Student: What is the target?

Tutor: RecO, a DNA repair protein from Streptococcus, possibly just one domain of it. The site is a largely hydrophobic helical surface, bordered by strands and by loops carrying charged residues.

Student: The target sequence is: MLKSITSKGLVLYNRNFRENDKLVKIFTEQAGKRMFFVKHARNSKLNPVIQPLVMADFLMKINDDGLSYIDDYQEIRTFQHINHDLFTMAYATYVVALADASIQDNEIDSALFVFCKKH

The starting design, an 84-residue minibinder, is: MSRKARREFLELLGDFLEAADKGKPRKMRKAVIAMADNVIDNLPDFDPGLEDFLEFLMERGDDDEEDDEELERLLRKLRRRRRR

The two are predicted to dock like this:
């Protein structure tokens, strides 16, 4: 069953799926780490928000028994200096690998998202 | 990985993202070193190029003696874990 929720999420990675689609793994505050299916990703309004280490408020349909779906997003946040040179890109690439290994599927933890609520 | 270790990792990841947003590369590096330390201690099977990455961090250091000492400690810990 699909459950509609709104949650902050941090994109970990995406990968090609079939010819035109992508699978996107996102660590979500409300539902933990989930895999999302994005149809026709290159031409999708979602393209800006499925890039690694992008954060946003996602409107999503969570499927406990398979792939989930993203309906919309708002408040997209990119971390300004990650993609400015090869040095910071190397950091980002490895940080994604560490994060994917460290975060367990379906476990909920808000610690990462607390820093987003600064005055 | 324990819940405590995972929470610590997530806090360090937040520190990394904040430093990246504010353009503070020294803080970014310190956060990455701490995340690697956490993973070495808590995920013994994780090893996709971690030694090469720690050596990359040492080569690109900013002459911070404490960071260099910590990286050497991490490399020794990692090599002991991988020893045959």

Tutor: Every structure and outcome we discuss is a computational prediction, not an assay result.

Student: Binder Arg7 forms a salt bridge with target Asp109, while Ala20 touches target Ile82 and hydrogen-bonds to His81, backbone to backbone. Would Arg7Asn with Ala20Thr be a predicted gain or loss for binding?

Tutor: A loss, with no reliable placement of the binder. Removing the charge or crowding the backbone contact could be responsible.

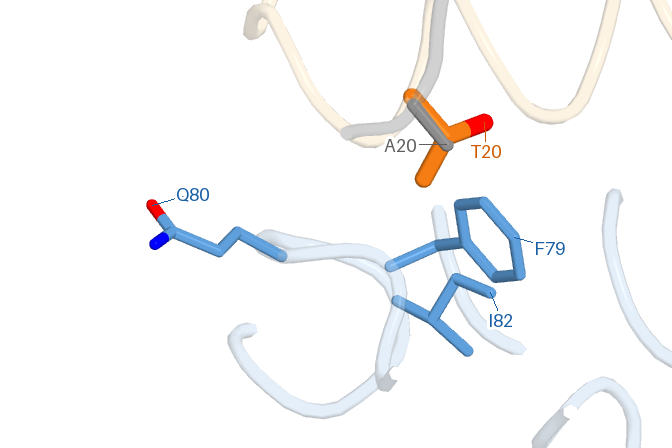
Ala20Thr near target Phe79, Gln80 and Ile82, with the old side chain gray, the new one orange and target residues blue. These views use one predicted model apiece and draw its polar contacts as dashes; the discussion ignores those that don't recur across predictions.

Student: Leu57, in the binder's third helix, rests against target Tyr91. Does Leu57Met leave predicted binding intact?

Tutor: Yes, and it improves it greatly, so Met57 stays. It still meets Tyr91, and salt bridges appear from binder Arg3 and Arg60 to target Glu107 and Asp85. Flexible methionine may let the binder settle better.

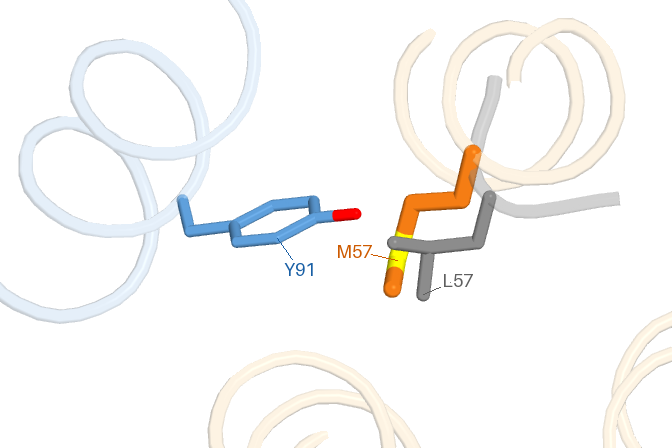
Leu57Met beside target Tyr91.

Student: Binder Asp21 pairs with target Arg77 and touches Phe79; binder Arg29 lies against target Tyr91. Would Asp21Gly with Arg29Asp hurt the modelled grip?

Tutor: Yes, it would weaken it greatly. Asp29 hydrogen-bonds to Tyr91, but the Arg77 salt bridge disappears and binder Phe16 loses target Tyr91 and Ala92. Glycine may also loosen the first helix.

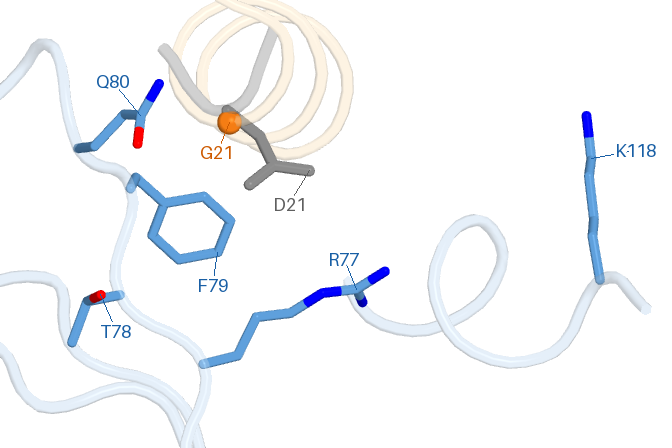
Asp21Gly near target Arg77, Phe79 and Gln80.

Student: Binder Ala20 bonds to target His81, Phe53 contacts target Ala90, Tyr91 and Tyr94, and Arg60 meets target Asp85 and Phe87. Are Ala20Arg, Phe53Trp and Arg60Leu together a predicted improvement or regression?

Tutor: A large regression, leaving the binder's position uncertain. Two bulkier residues and a lost salt bridge are all plausible causes.

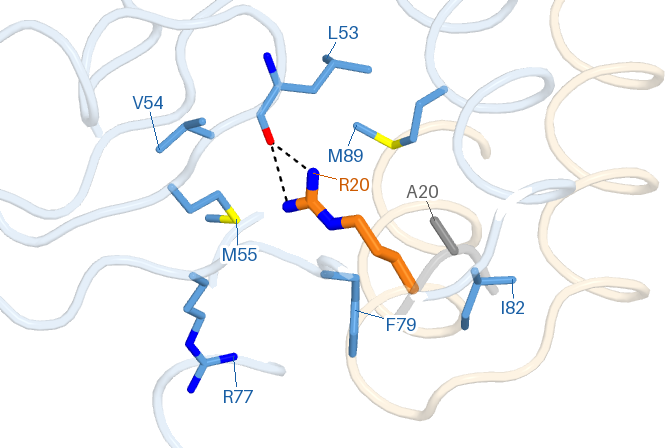
Ala20Arg near target Arg77, Phe79 and Ile82.

Student: Binder Lys22 grazes target His81, Pro48 bonds through its backbone to target Tyr94, and Glu72 has no steady contact. Does a design with Lys22Glu, Pro48Lys and Glu72Arg outperform the best design so far in predicted binding?

Tutor: Yes, and all three carry forward. Their contacts are essentially unchanged, though binder Glu18 now touches target Phe115. The contacts don't readily explain the gain.

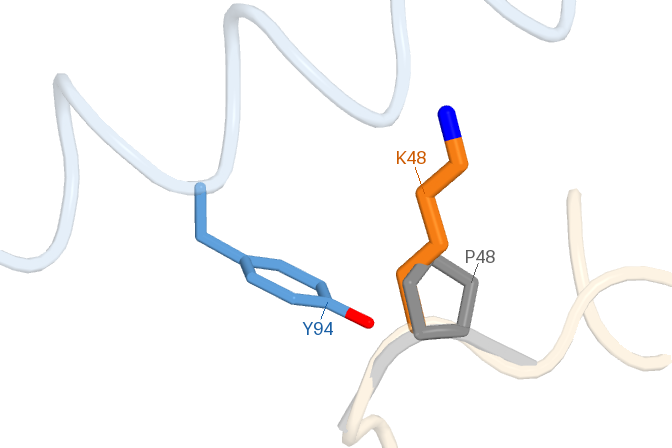
Pro48Lys beside target Tyr94.

Student: Binder Phe53 nestles against target Tyr91 and Tyr94. Would Phe53Tyr be a predicted gain or loss?

Tutor: A large loss. Tyr53 keeps only Tyr94, and binder Arg60 loses its bridge to target Asp85. The added hydroxyl probably fits poorly in this snug hydrophobic spot.

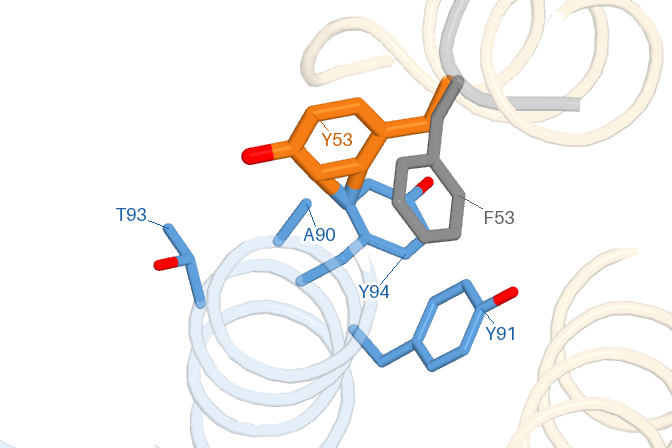
Phe53Tyr among target Ala90, Tyr91, Thr93 and Tyr94.

Student: Binder Leu10 contacts target Phe27, Ile103 and Asp109, while Ala36 just brushes target Leu98. Does Leu10Ala with Ala36Val leave predicted binding intact?

Tutor: Yes, essentially untouched, and neither is kept. Ala10 gives up most of its packing, and Val36 still only brushes Leu98. Leu10 may be dispensable, or the mutations may offset each other.

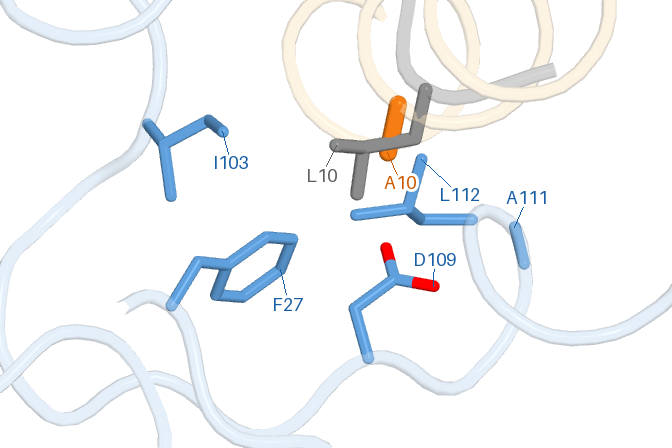
Leu10Ala near target Phe27, Ile103, Asp109 and Leu112.

Student: Would Ala36Ile alone, at that glancing contact with target Leu98, hurt the modelled grip?

Tutor: No, it would improve it, and Ile36 stays. It reaches target Tyr94, although binder Leu50 loses its backbone bond to that tyrosine. Isoleucine may fill space that alanine leaves open.

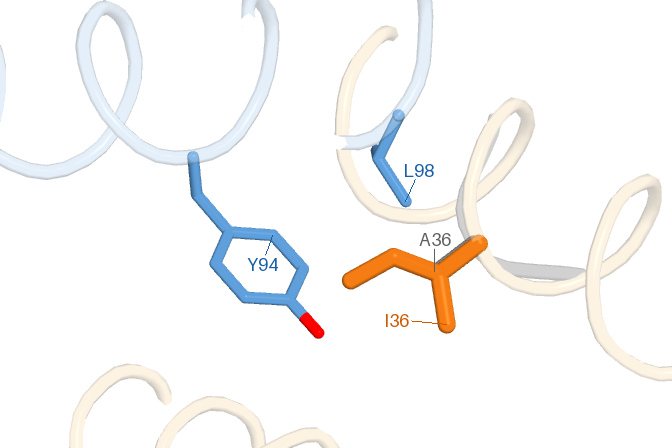
Ala36Ile beside target Tyr94 and Leu98.

Student: In the binder's first helix, Gly14 and Glu18 only skim target Leu112 and His119, respectively. Is Gly14Ala with Glu18Asn a predicted improvement or regression?

Tutor: An improvement, and both are kept. Ala14 fits against target Leu112, Phe115 and Cys116, and Asn18 hydrogen-bonds to the backbone of target Phe115 and Lys117. Alanine also favors helices, so either mutation could contribute.

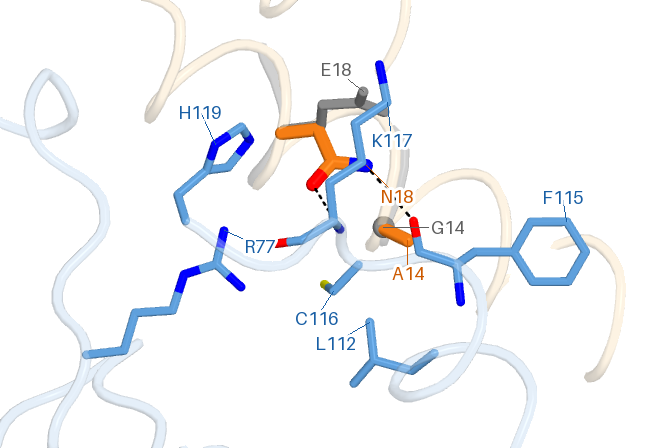
Glu18Asn and Gly14Ala near target Leu112, Phe115, Cys116 and Lys117.

Student: Binder Arg7 pairs with target Asp109 and touches Ala111; Leu17 contacts the target's Leu10, Phe79 and Cys116. Does Arg7Ile with Leu17Phe outperform the best design so far in predicted binding?

Tutor: No, it underperforms badly. Phe17 reaches further, to target Leu53, Leu112 and Phe115, but Ile7 makes no lasting contact, and binder Arg3 loses target Glu107. The lost salt bridges may outweigh the packing, or the ring may crowd the interface.

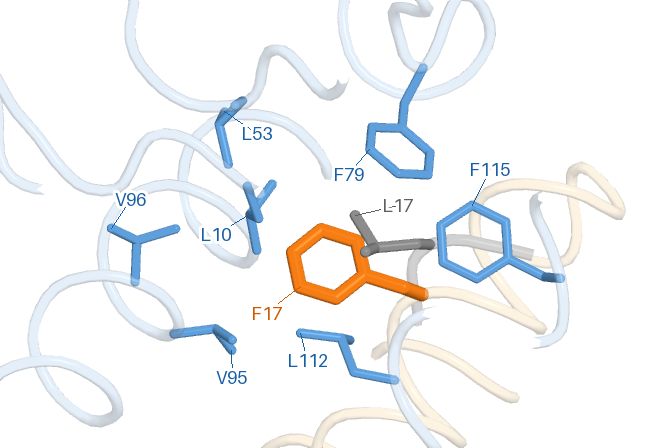
Leu17Phe among target Leu10, Leu53, Phe79, Leu112 and Phe115.

Student: Binder Leu10 now touches target Phe27, Ile103, Asp109 and Leu112. Would Leu10Ile be a predicted gain or loss?

Tutor: Neither, so leucine stays. Ile10 trades target Ile103 for Ala111 and keeps the others, suggesting some tolerance for shape here.

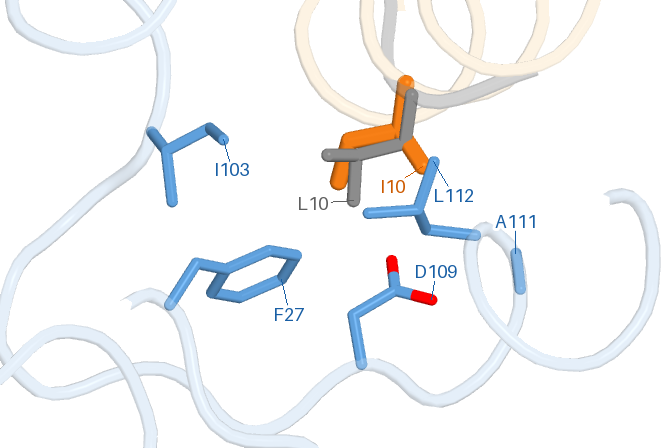
Leu10Ile among target Phe27, Ile103, Asp109, Ala111 and Leu112.

Student: Binder Leu13 contacts target Leu112, Ile36 here only grazes target Tyr94 and Leu98, and Leu43 meets target Ala101 and Ser102. Do Leu13Trp, Ile36Trp and Leu43Gln leave predicted binding intact?

Tutor: No, they impair it severely, and no dependable binding arrangement emerges. The tryptophans may be too large, and glutamine makes a hydrophobic contact polar.

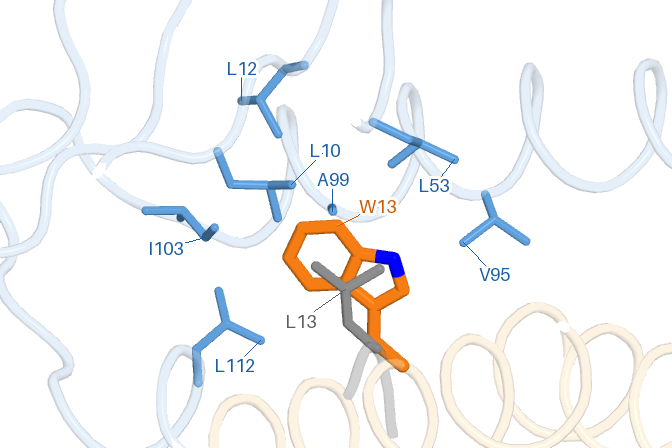
Leu13Trp near target Val95, Ala99, Ile103 and Leu112.

Student: Binder Leu10 sits by target Phe27 and Ile103, Asp21 pairs with target Arg77, and Leu50 touches target Tyr94. Would Leu10Phe, Asp21Ala and Leu50Tyr hurt the modelled grip?

Tutor: Yes, they would weaken it. Phe10 stays well packed, but Ala21 cannot pair with Arg77, and Tyr50 hardly reaches Tyr94. Both designs lacking Asp21 fare worse, hinting that its charge matters, though neither isolates it.

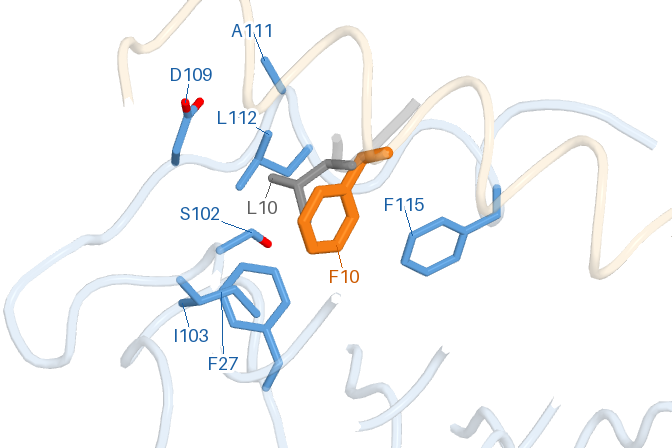
Leu10Phe near target Phe27, Ile103, Leu112 and Phe115.

Student: Val32, in the binder's second helix, leans on target Tyr91. Is Val32Leu a predicted improvement or regression?

Tutor: Neither; it performs on par, and valine stays. Leu32 meets the same tyrosine, so either hydrophobic side chain seems adequate.

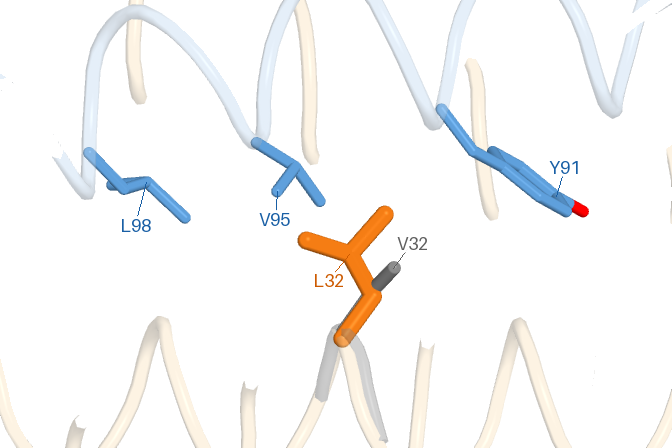
Val32Leu near target Tyr91, Val95 and Leu98.

Student: Binder Glu22 now forms a salt bridge with target Lys117, and Lys48 bonds through its backbone to target Tyr94. Does Glu22Gln with Lys48Arg outperform the best design so far in predicted binding?

Tutor: No, they perform alike, and neither is kept. Arg48 retains the backbone bond, which needs no particular side chain. Gln22 and binder Asn18 both lose Lys117, so those contacts may be optional.

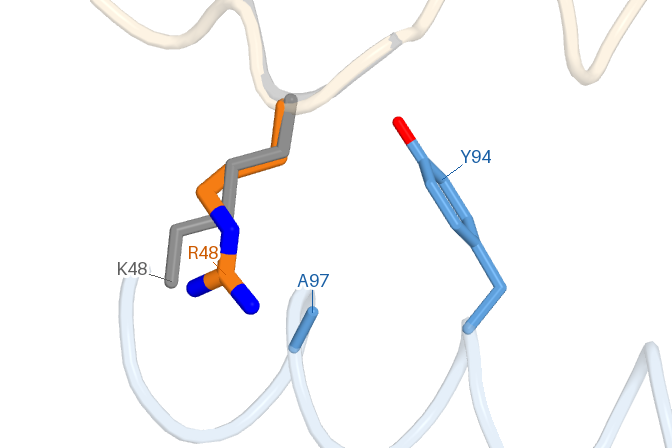
Lys48Arg near target Tyr94 and Ala97.

Student: Binder Phe16 lies against target Tyr91, Ala92 and Val95. Would Phe16Asp be a predicted gain or loss?

Tutor: A large loss, with no convincing docked structure. Aspartate removes the ring and puts a charge against a hydrophobic surface, probably at a high cost.

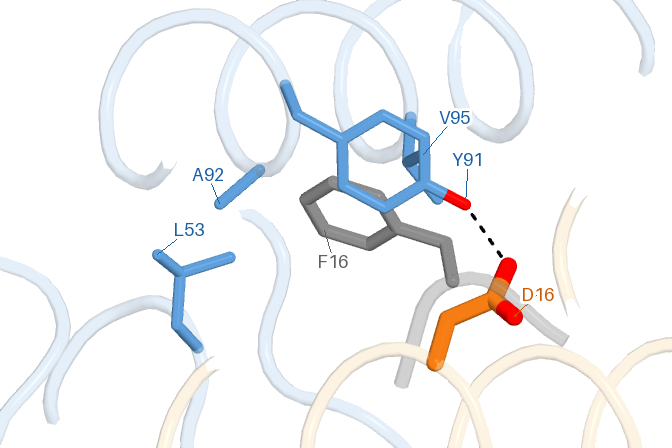
Phe16Asp near target Tyr91, Ala92 and Val95.

Student: Which design is best overall?

Tutor: The one carrying Gly14Ala, Glu18Asn, Lys22Glu, Ala36Ile, Pro48Lys, Leu57Met and Glu72Arg. It is predicted to bind far better than the start, with a confidently modelled interface.

Its sequence is: MSRKARREFLELLADFLNAADEGKPRKMRKAVIAMIDNVIDNLPDFDKGLEDFLEFMMERGDDDEEDDEELRRLLRKLRRRRRR

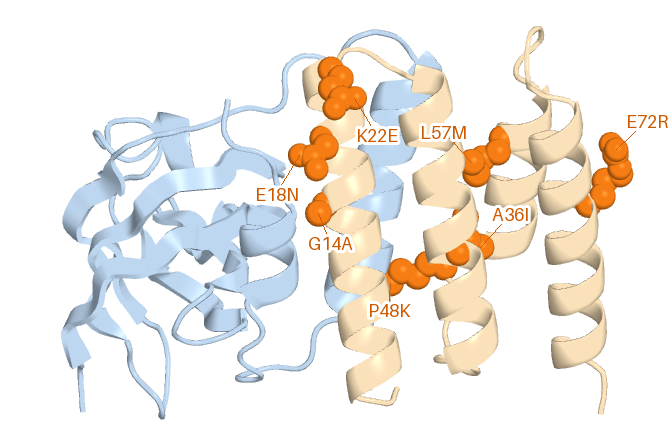
The final complex, with the target pale blue, the binder pale orange and side chains that differ from the start as orange spheres.

Student: What does this target want from a binder?

Tutor: The predictions favor hydrophobic side chains around target Tyr91, Tyr94 and Val95: phenylalanine at binder positions 16 and 53, methionine at 57 and isoleucine at 36. Single mutations support each choice. Binder positions 10 and 32 tolerate similar aliphatic residues.

With less certainty, they favor binder Ala14 and Asn18 near target Phe115, a small residue at 20 beside target His81, and salt bridges from binder Arg7, Asp21 and Arg60 to target Asp109, Arg77 and Asp85. They argue against a charge at binder position 16 or a hydroxyl at 53, and suggest caution with tryptophans in already packed positions.